Interviewer: We start with a nanobody against a cupin domain-containing protein from Actinomycetota.

The target: MANNVTKVHLLDDIKDLAEPAGFGDQLETRFARAALNSKEGALGFQRIKPGQRQPFGHKQKEQEEIHVVIAGSGRVKVDHDFVDLVQYDAIRISPDVVRQFEAGPDGMDLIIFGSPAGDPTKVGGGDSITYKKFWDA

The starting binder: EVQLQASGGGLVQPGGSLRLSCAASGITLSDYALSWYRQAPGKQREVVATILDMGFIFYQDSVEGRFTISRDMAKNTVYLQMNSLKPEDTAVYFCNAESQLGDGKEYWGQGTQVTVSS

In silico complex, binder last:
């Protein structure tokens, strides 16, 4: 097959990187941009375990992100507001909005799309700023 | 051939700062999960900080707020800025690149010694 079409299985072909980073009790996180050879955006999968929360808030400086709940339910803190999410909700989050997701009692699986970075030096997460104390602030 | 070359270690007093660098050749860093590990004498190697795709950055609790991992894709280099250094931070520091391409490849740099001593 030519370089124009790439298929991956998110769970079978993409390694969970939360566990080696020390956060396997809270979530799985899998990023498919590189394996898909994606040129026009980034794609991630995140499984937040029952009742658990992402370990930090973050924002993108230039990139828009869209999250789709594909299983379970939860909520997201966006700046100072909370938005409840159920399966098949999609939420678009503009650049500069700090967000942090928390799963409900059955967990929450997310597909995460990120728009292209305009600056090539920011591909692969260079556009991001993280905030460890965001949730209770 | 893939090479990761870590540098920037040294001797520093408690409360001081160092910046570690890990220059890569033979790979494009944006395709890799990038980590700094450290190993103190007689201890197992432990992950200190990891920078992943889409803005996901993880820090070991003992360094959070003091250390910052970053990368410069134009220079194909990953950094660890270490501030407010403590004697407990004394270790050999290693950079690691783990492929997000689905090929299972992993690369380690040579260590750079950080010593925090009064």
């Amino acid at each position: 097959m030519a370089n124009n079409v790439t298929k991956v299985h998110l769970l079978d072909d993409i390694k969970d990187l939360a566990e080696p980073a020390g956060f396997g009790d809270q979530l799985e996180t899998r990023f498919a941009r590189a394996a898909l050879n994606s040129k026009e955006g980034a794609l991630g999968f995140q499984r937040i375990k029952p009742g658990q929360r992402q370990p930090f808030g973050h924002k993108q400086k230039e990139q828009e992100e869209i999250h789709v709940v594909i299983a379970g339910s939860g909520r997201v803190k966006v700046d100072h507001d909370f938005v409840d999410l159920v399966q098949y909700d999609a939420i678009r989050i503009s650049p500069d909005v700090v967000r942090q997701f928390e799963a409900g009692p059955d967990g929450m699986d997310l597909i995460i799309f990120g728009s292209p970075a305009g600056d090539p030096t920011k591909v692969g997460g260079g556009d991001s700023i993280t905030y460890k104390k965001f949730w209770d602030a | 051939e893939v090479q990761l070359q870590a540098s920037g270690g040294g001797l520093v007093q408690p409360g001081g700062s160092l910046r570690l660098s890990c220059a890569a050749s033979g790979i494009t860093l944006s395709d890799y999960a990038l980590s700094w590990y450290r190993q103190a004498p007689g201890k197992q190697r432990e992950v200190v900080a990891t920078i992943l795709d889409m803005g996901f950055i993880f820090y070991q609790d003992s360094v959070e707020g003091r250390f910052t991992i970053s990368r410069d894709m134009a220079k194909n280099t990953v950094y660890l800025q270490m501030n407010s250094l403590k004697p407990e931070d004394t270790a050999v520091y290693f950079c690691n690149a783990e492929s997000q391409l689905g090929d299972g490849k992993e690369y380690w740099g040579q260590g750079t010694q950080v010593t925090v001593s009064s």

How does it sit?

Designer: Its CDR2 lies across a hydrophobic surface around target F31, while CDR1 meets target R33 and CDR3 reaches target K15, L17 and A34. Numbering runs sequentially along each chain. Every structure and outcome we discuss is computed, not measured.

Interviewer: The first round is I57→V + F58→L + Q100→Y + L101→F. What happens?

Designer: Originally, I57 rests on target T130, F58 on target A21, F23, P55 and F56, Q100 on target L17 and A35, and L101 on target A34. The variant ranks better and becomes the reference, the design to beat. The pose shifts: Y100 covers target L17, F31 and A34 and makes a backbone hydrogen bond with K15, while F101 adds target A35. The new rings plausibly bury more surface, but this round cannot separate the four mutations.

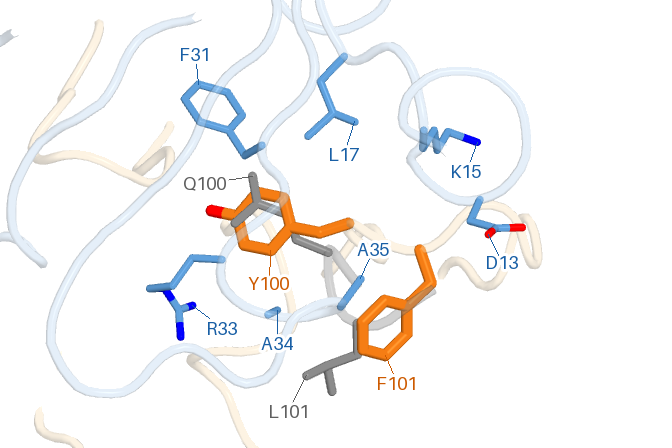
Q100→Y + L101→F near target L17, F31 and A34, with old side chains gray, new ones orange and target residues blue. Only one of the repeated predictions is pictured each time, with dashes for its possible hydrogen bonds; some don't hold up in repeat predictions, and the text doesn't count them.

Interviewer: What about Y100→V, taking that ring off target L17, F31 and A34?

Designer: That is a large predicted loss, with no reliable placement of the binder. Valine is hydrophobic, but probably too short to span the patch.

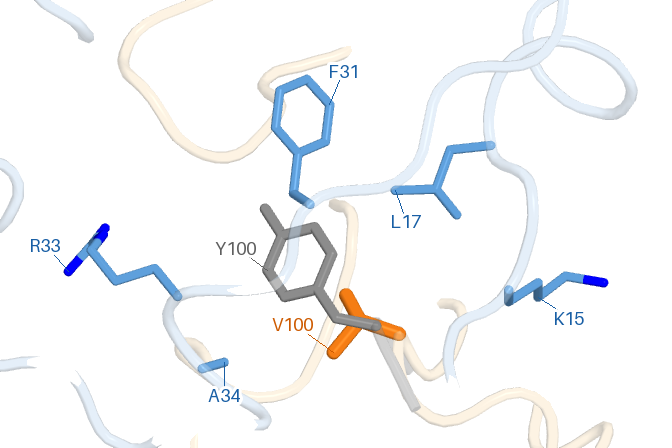
Y100→V beside target L17, F31 and A34.

Interviewer: Binder L58 leans on target F23 and F56. How does L58→A fare?

Designer: It ranks worse. Alanine retains only target F23, suggesting that reaching both rings takes a longer side chain.

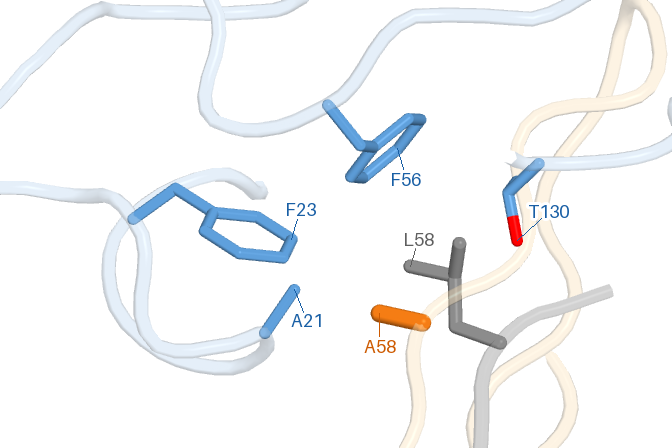
L58→A near target F23 and F56.

Interviewer: And G102→A, where the glycine backbone bonds to that of target D13?

Designer: A predicted gain, so A102 joins the reference. The hydrogen bond stays, and the residue now nestles against target D13 and I14. The methyl likely adds packing, and may also steady the loop.

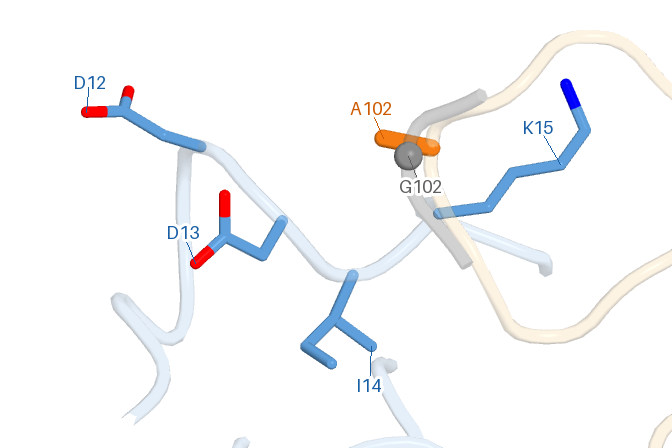
G102→A beside target D13 and I14.

Interviewer: What comes of D53→M + M54→F + L58→M + S99→Y?

Designer: In the reference, D53 forms a salt bridge with target R33, M54 sits among target F31, A42 and I112, L58 meets its two rings, and S99 grazes target K15 and L17. The variant is a far poorer predicted binder, without a trustworthy pose. Lost charge pairing or crowding could be responsible, but no single mutation can be blamed.

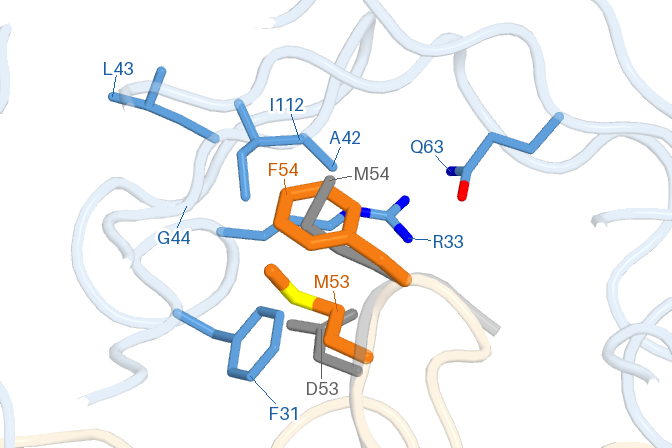
D53→M + M54→F near target F31, R33 and I112.

Interviewer: Binder D103 has no lasting contact with the target. Does D103→S matter?

Designer: The ranking is essentially unchanged, and the reference stays. Serine finds no steady partner either, though binder G104 gains a hydrogen bond to target K15. The charge here seems dispensable.

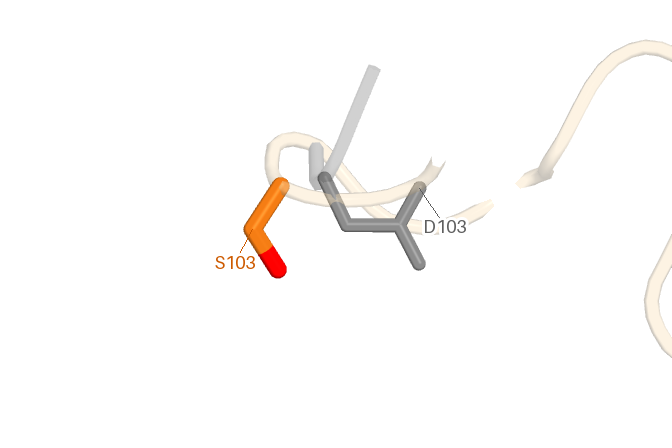
D103→S, with no target residue near enough to draw.

Interviewer: How about L58→M + Y100→E + F101→L + A102→G?

Designer: Those positions touch, respectively, the target's F23 and F56, its L17 patch, A34 and A35, and D13 and I14. The combination ranks far worse, and its pose is uncertain. Putting a charge on a hydrophobic patch may be costly, though the helpful A102 methyl also disappears, among other changes.

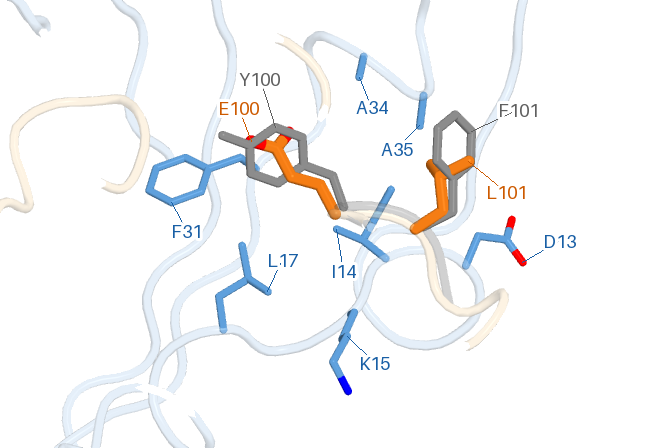
Y100→E + F101→L near target L17, F31, A34 and A35.

Interviewer: Next is S30→Q + L52→S + G55→S + S99→D. What do those residues touch?

Designer: The S30 backbone bonds to target R33, L52 lies on target F31, G55 pairs with the backbone of target D127 and S128, and S99 skims target K15 and L17. The result is about level, so nothing is kept. In a shifted pose, Q30 bonds to target V123 and S55 to target G124 and G126, while binder F56 loses packing. Gains and losses may cancel.

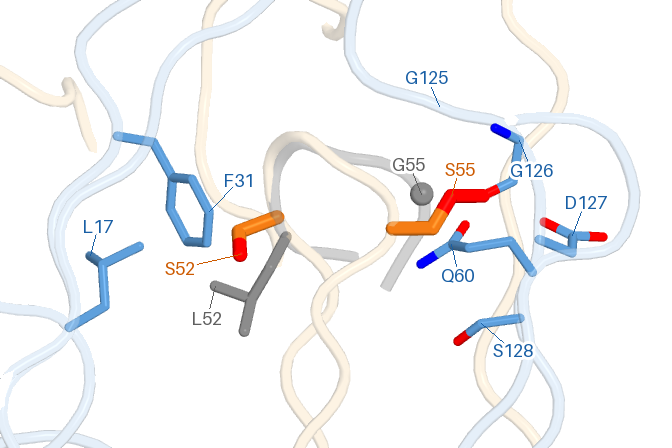
L52→S + G55→S near target F31, G126 and D127.

Interviewer: Binder F56 touches the target's F31, F56, H58 and S128. What does F56→V do?

Designer: It ranks about the same, and phenylalanine stays. Valine keeps only target F31, while binder I51 picks up target G125 and binder M54 target L43. Those contacts may compensate, or the ring may contribute little.

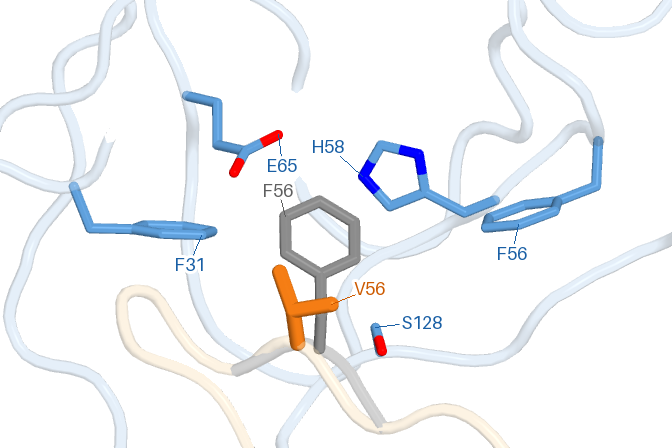
Binder F56→V near target F31, F56 and H58.

Interviewer: And A102→P, at the alanine that bonds to target D13 and touches I14?

Designer: This is a poorer predicted binder. Proline still touches both residues, but the backbone hydrogen bond is gone. Proline has no amide hydrogen to donate, which likely explains the loss.

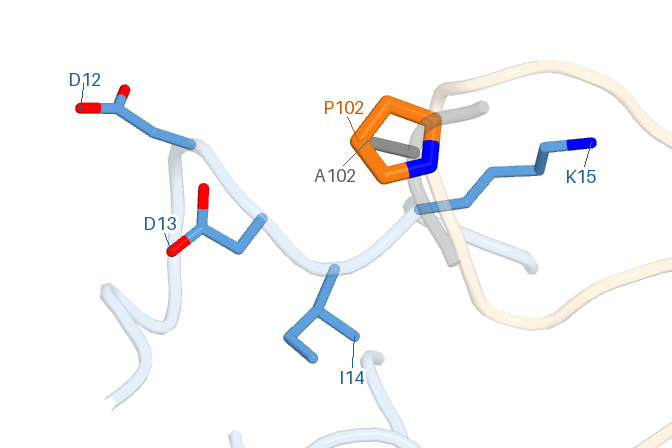
A102→P beside target D13 and I14.

Interviewer: What about D53→Y alone? The aspartate lies against target F31 and pairs with R33.

Designer: The predicted loss is large, leaving no dependable pose. I infer that this spot prefers a small acid beside the arginine, although lost charge and added bulk cannot be told apart.

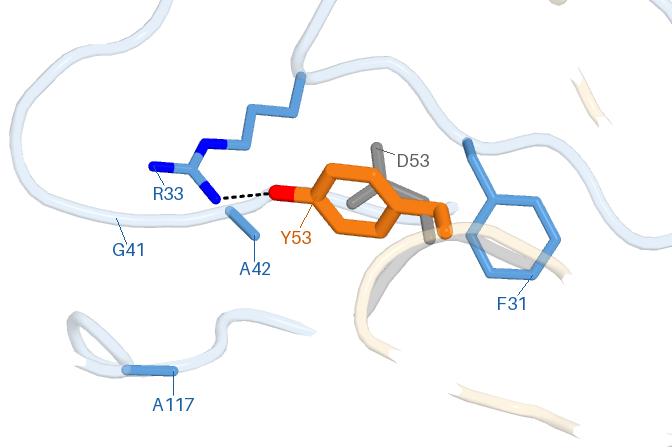
D53→Y near target F31 and R33.

Interviewer: Binder S30 holds target R33 through its backbone. How does S30→M compare?

Designer: It is effectively a tie, and is not adopted. Methionine keeps the bond and adds packing against R33. A backbone interaction presumably leaves the side chain free to vary.

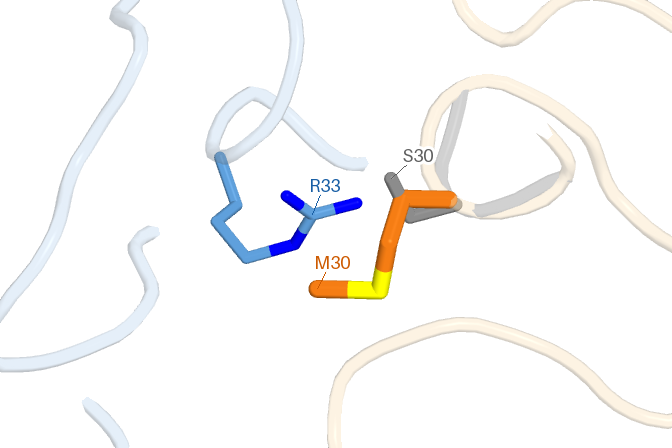
S30→M beside target R33.

Interviewer: What follows from A33→I + L58→D + Y59→R + Y100→F?

Designer: Beforehand, A33 brushes target L17, L58 meets target F23 and F56, the Y59 backbone bonds to target K132, and Y100 covers its patch. The variant ranks far worse and cannot be placed with confidence. Aspartate against two aromatic rings is a plausible culprit, but we cannot judge any of these mutations separately.

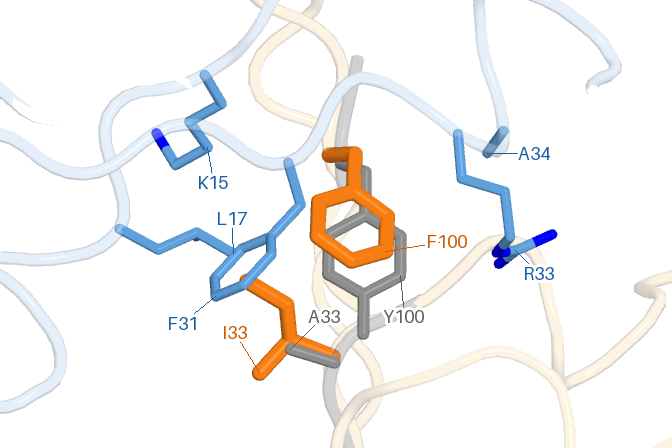
A33→I + Y100→F, laid onto the earlier design's pose, near target L17, F31 and A34.

Interviewer: And L52→F + F56→I + E98→L + Y100→P?

Designer: Binder L52, F56 and Y100 all touch target F31, while E98 forms a salt bridge with target K15 and touches L17. Together the mutations give a predicted loss. F52 adds target L17 and L98 adds target P20, but the salt bridge goes, I56 keeps only target H58, and P100 keeps only its backbone bond to target K15. Thinner coverage of F31 may outweigh the additions.

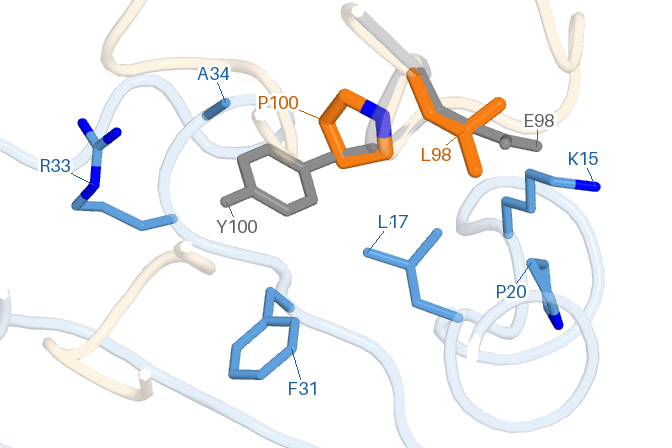
E98→L + Y100→P near target K15, L17, P20 and F31.

Interviewer: Y100→Q puts the starting residue back where tyrosine covers target L17, F31 and A34. What then?

Designer: It ranks worse. Glutamine preserves the backbone bond to target K15 but loses that packing. This isolates one mutation from the first round and suggests that the tyrosine side chain itself contributes.

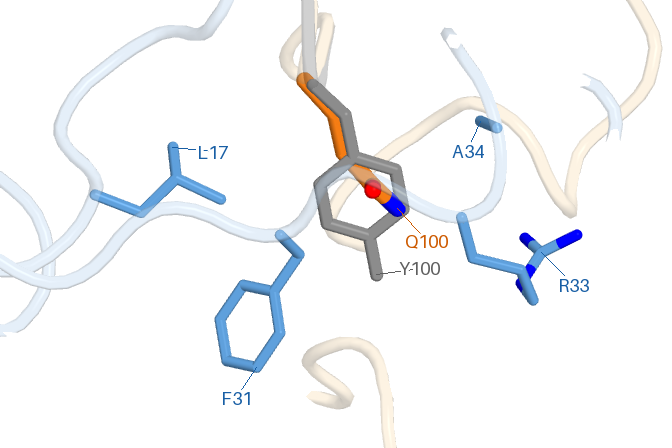
Y100→Q beside target L17, F31 and A34.

Interviewer: What about G55→F, at the glycine paired with target D127 and S128?

Designer: There is no real change in rank, so glycine stays. The ring enters the pocket lined by target F31, A42, L43 and I112, but the backbone pairing goes and binder M54 loses target F31 and I112. It looks like one pocket occupant traded for another.

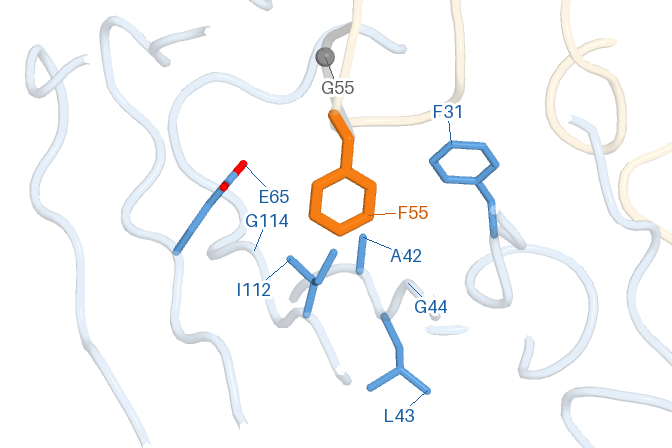
G55→F among target F31, A42, L43 and I112.

Interviewer: And G55→L, starting from that same backbone pairing?

Designer: That makes a poorer predicted binder. The pairing survives and leucine touches target F31, but binder M54 loses target F31, A42 and its hydrogen bond to Q60. Leucine seems to dislodge methionine without filling the pocket as phenylalanine does.

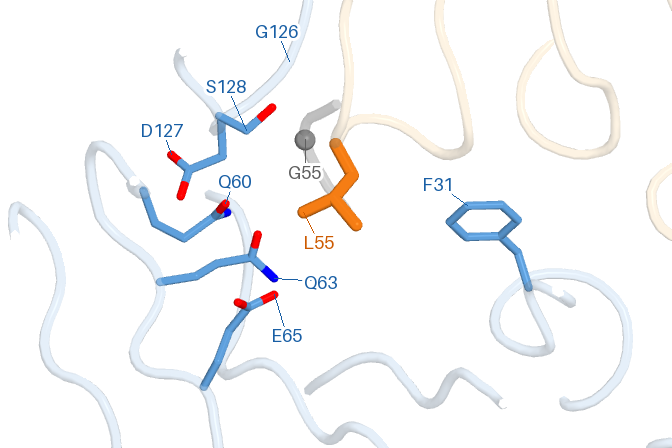
G55→L near target F31, Q60, D127 and S128.

Interviewer: How does E98→I fare, replacing the glutamate that pairs with target K15 and touches L17?

Designer: It ranks better and becomes the reference. Isoleucine lies against target K15, L17 and P20, although the salt bridge is gone and binder A102 slips off target I14. Hydrophobic packing, perhaps including the lysine's carbon chain, appears to be worth more here than the charge pair.

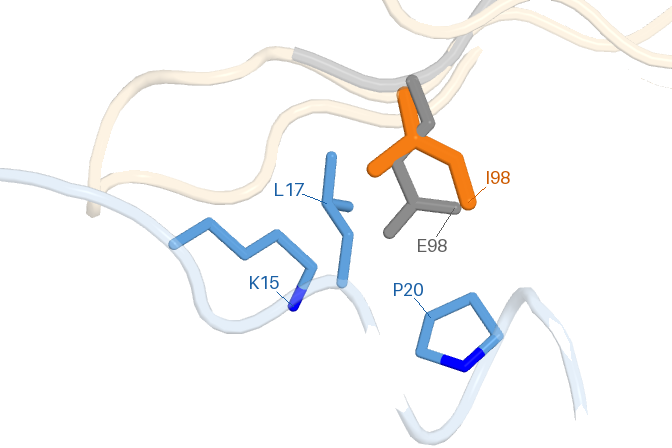
E98→I beside target K15, L17 and P20.

Interviewer: Which design comes out best overall?

Designer: That one, carrying I57→V + F58→L + E98→I + Q100→Y + L101→F + G102→A. It is a far better predicted binder than the start, with a confidently modelled interface.

Its sequence: EVQLQASGGGLVQPGGSLRLSCAASGITLSDYALSWYRQAPGKQREVVATILDMGFVLYQDSVEGRFTISRDMAKNTVYLQMNSLKPEDTAVYFCNAISYFADGKEYWGQGTQVTVSS

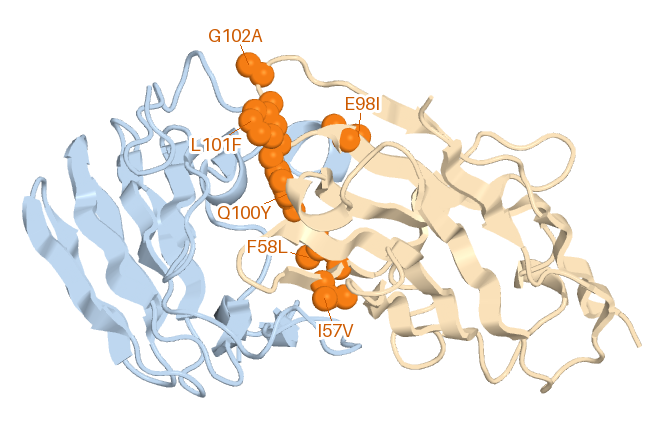
The whole final complex, with the target pale blue, the binder pale orange and side chains that differ from the start as orange spheres.

Interviewer: So what does this target want from a binder?

Designer: The predictions favor hydrophobic cover over target L17 and F31, framed by backbone hydrogen bonds. In the binder's CDR3, that means isoleucine at 98, tyrosine at 100, and alanine at 102, which adds packing while keeping its amide hydrogen. F101, like V57 in CDR2, is carried along without a separate test.

In CDR2, they favor aspartate at 53 beside target R33, methionine at 54 in the pocket, glycine at 55 to leave it room, and a leucine-sized hydrophobe at 58. Binder positions 30, 56 and 103 tolerate the single mutations tried.

They argue against shrinking 58 or 100, or placing proline at 102, leucine at 55 or tyrosine at 53. Acids at 58 and 100 look risky too, though they appear only in combinations. Salt bridges need judging individually: the one to target R33 seems worth keeping, while the one to target K15 is better traded for packing.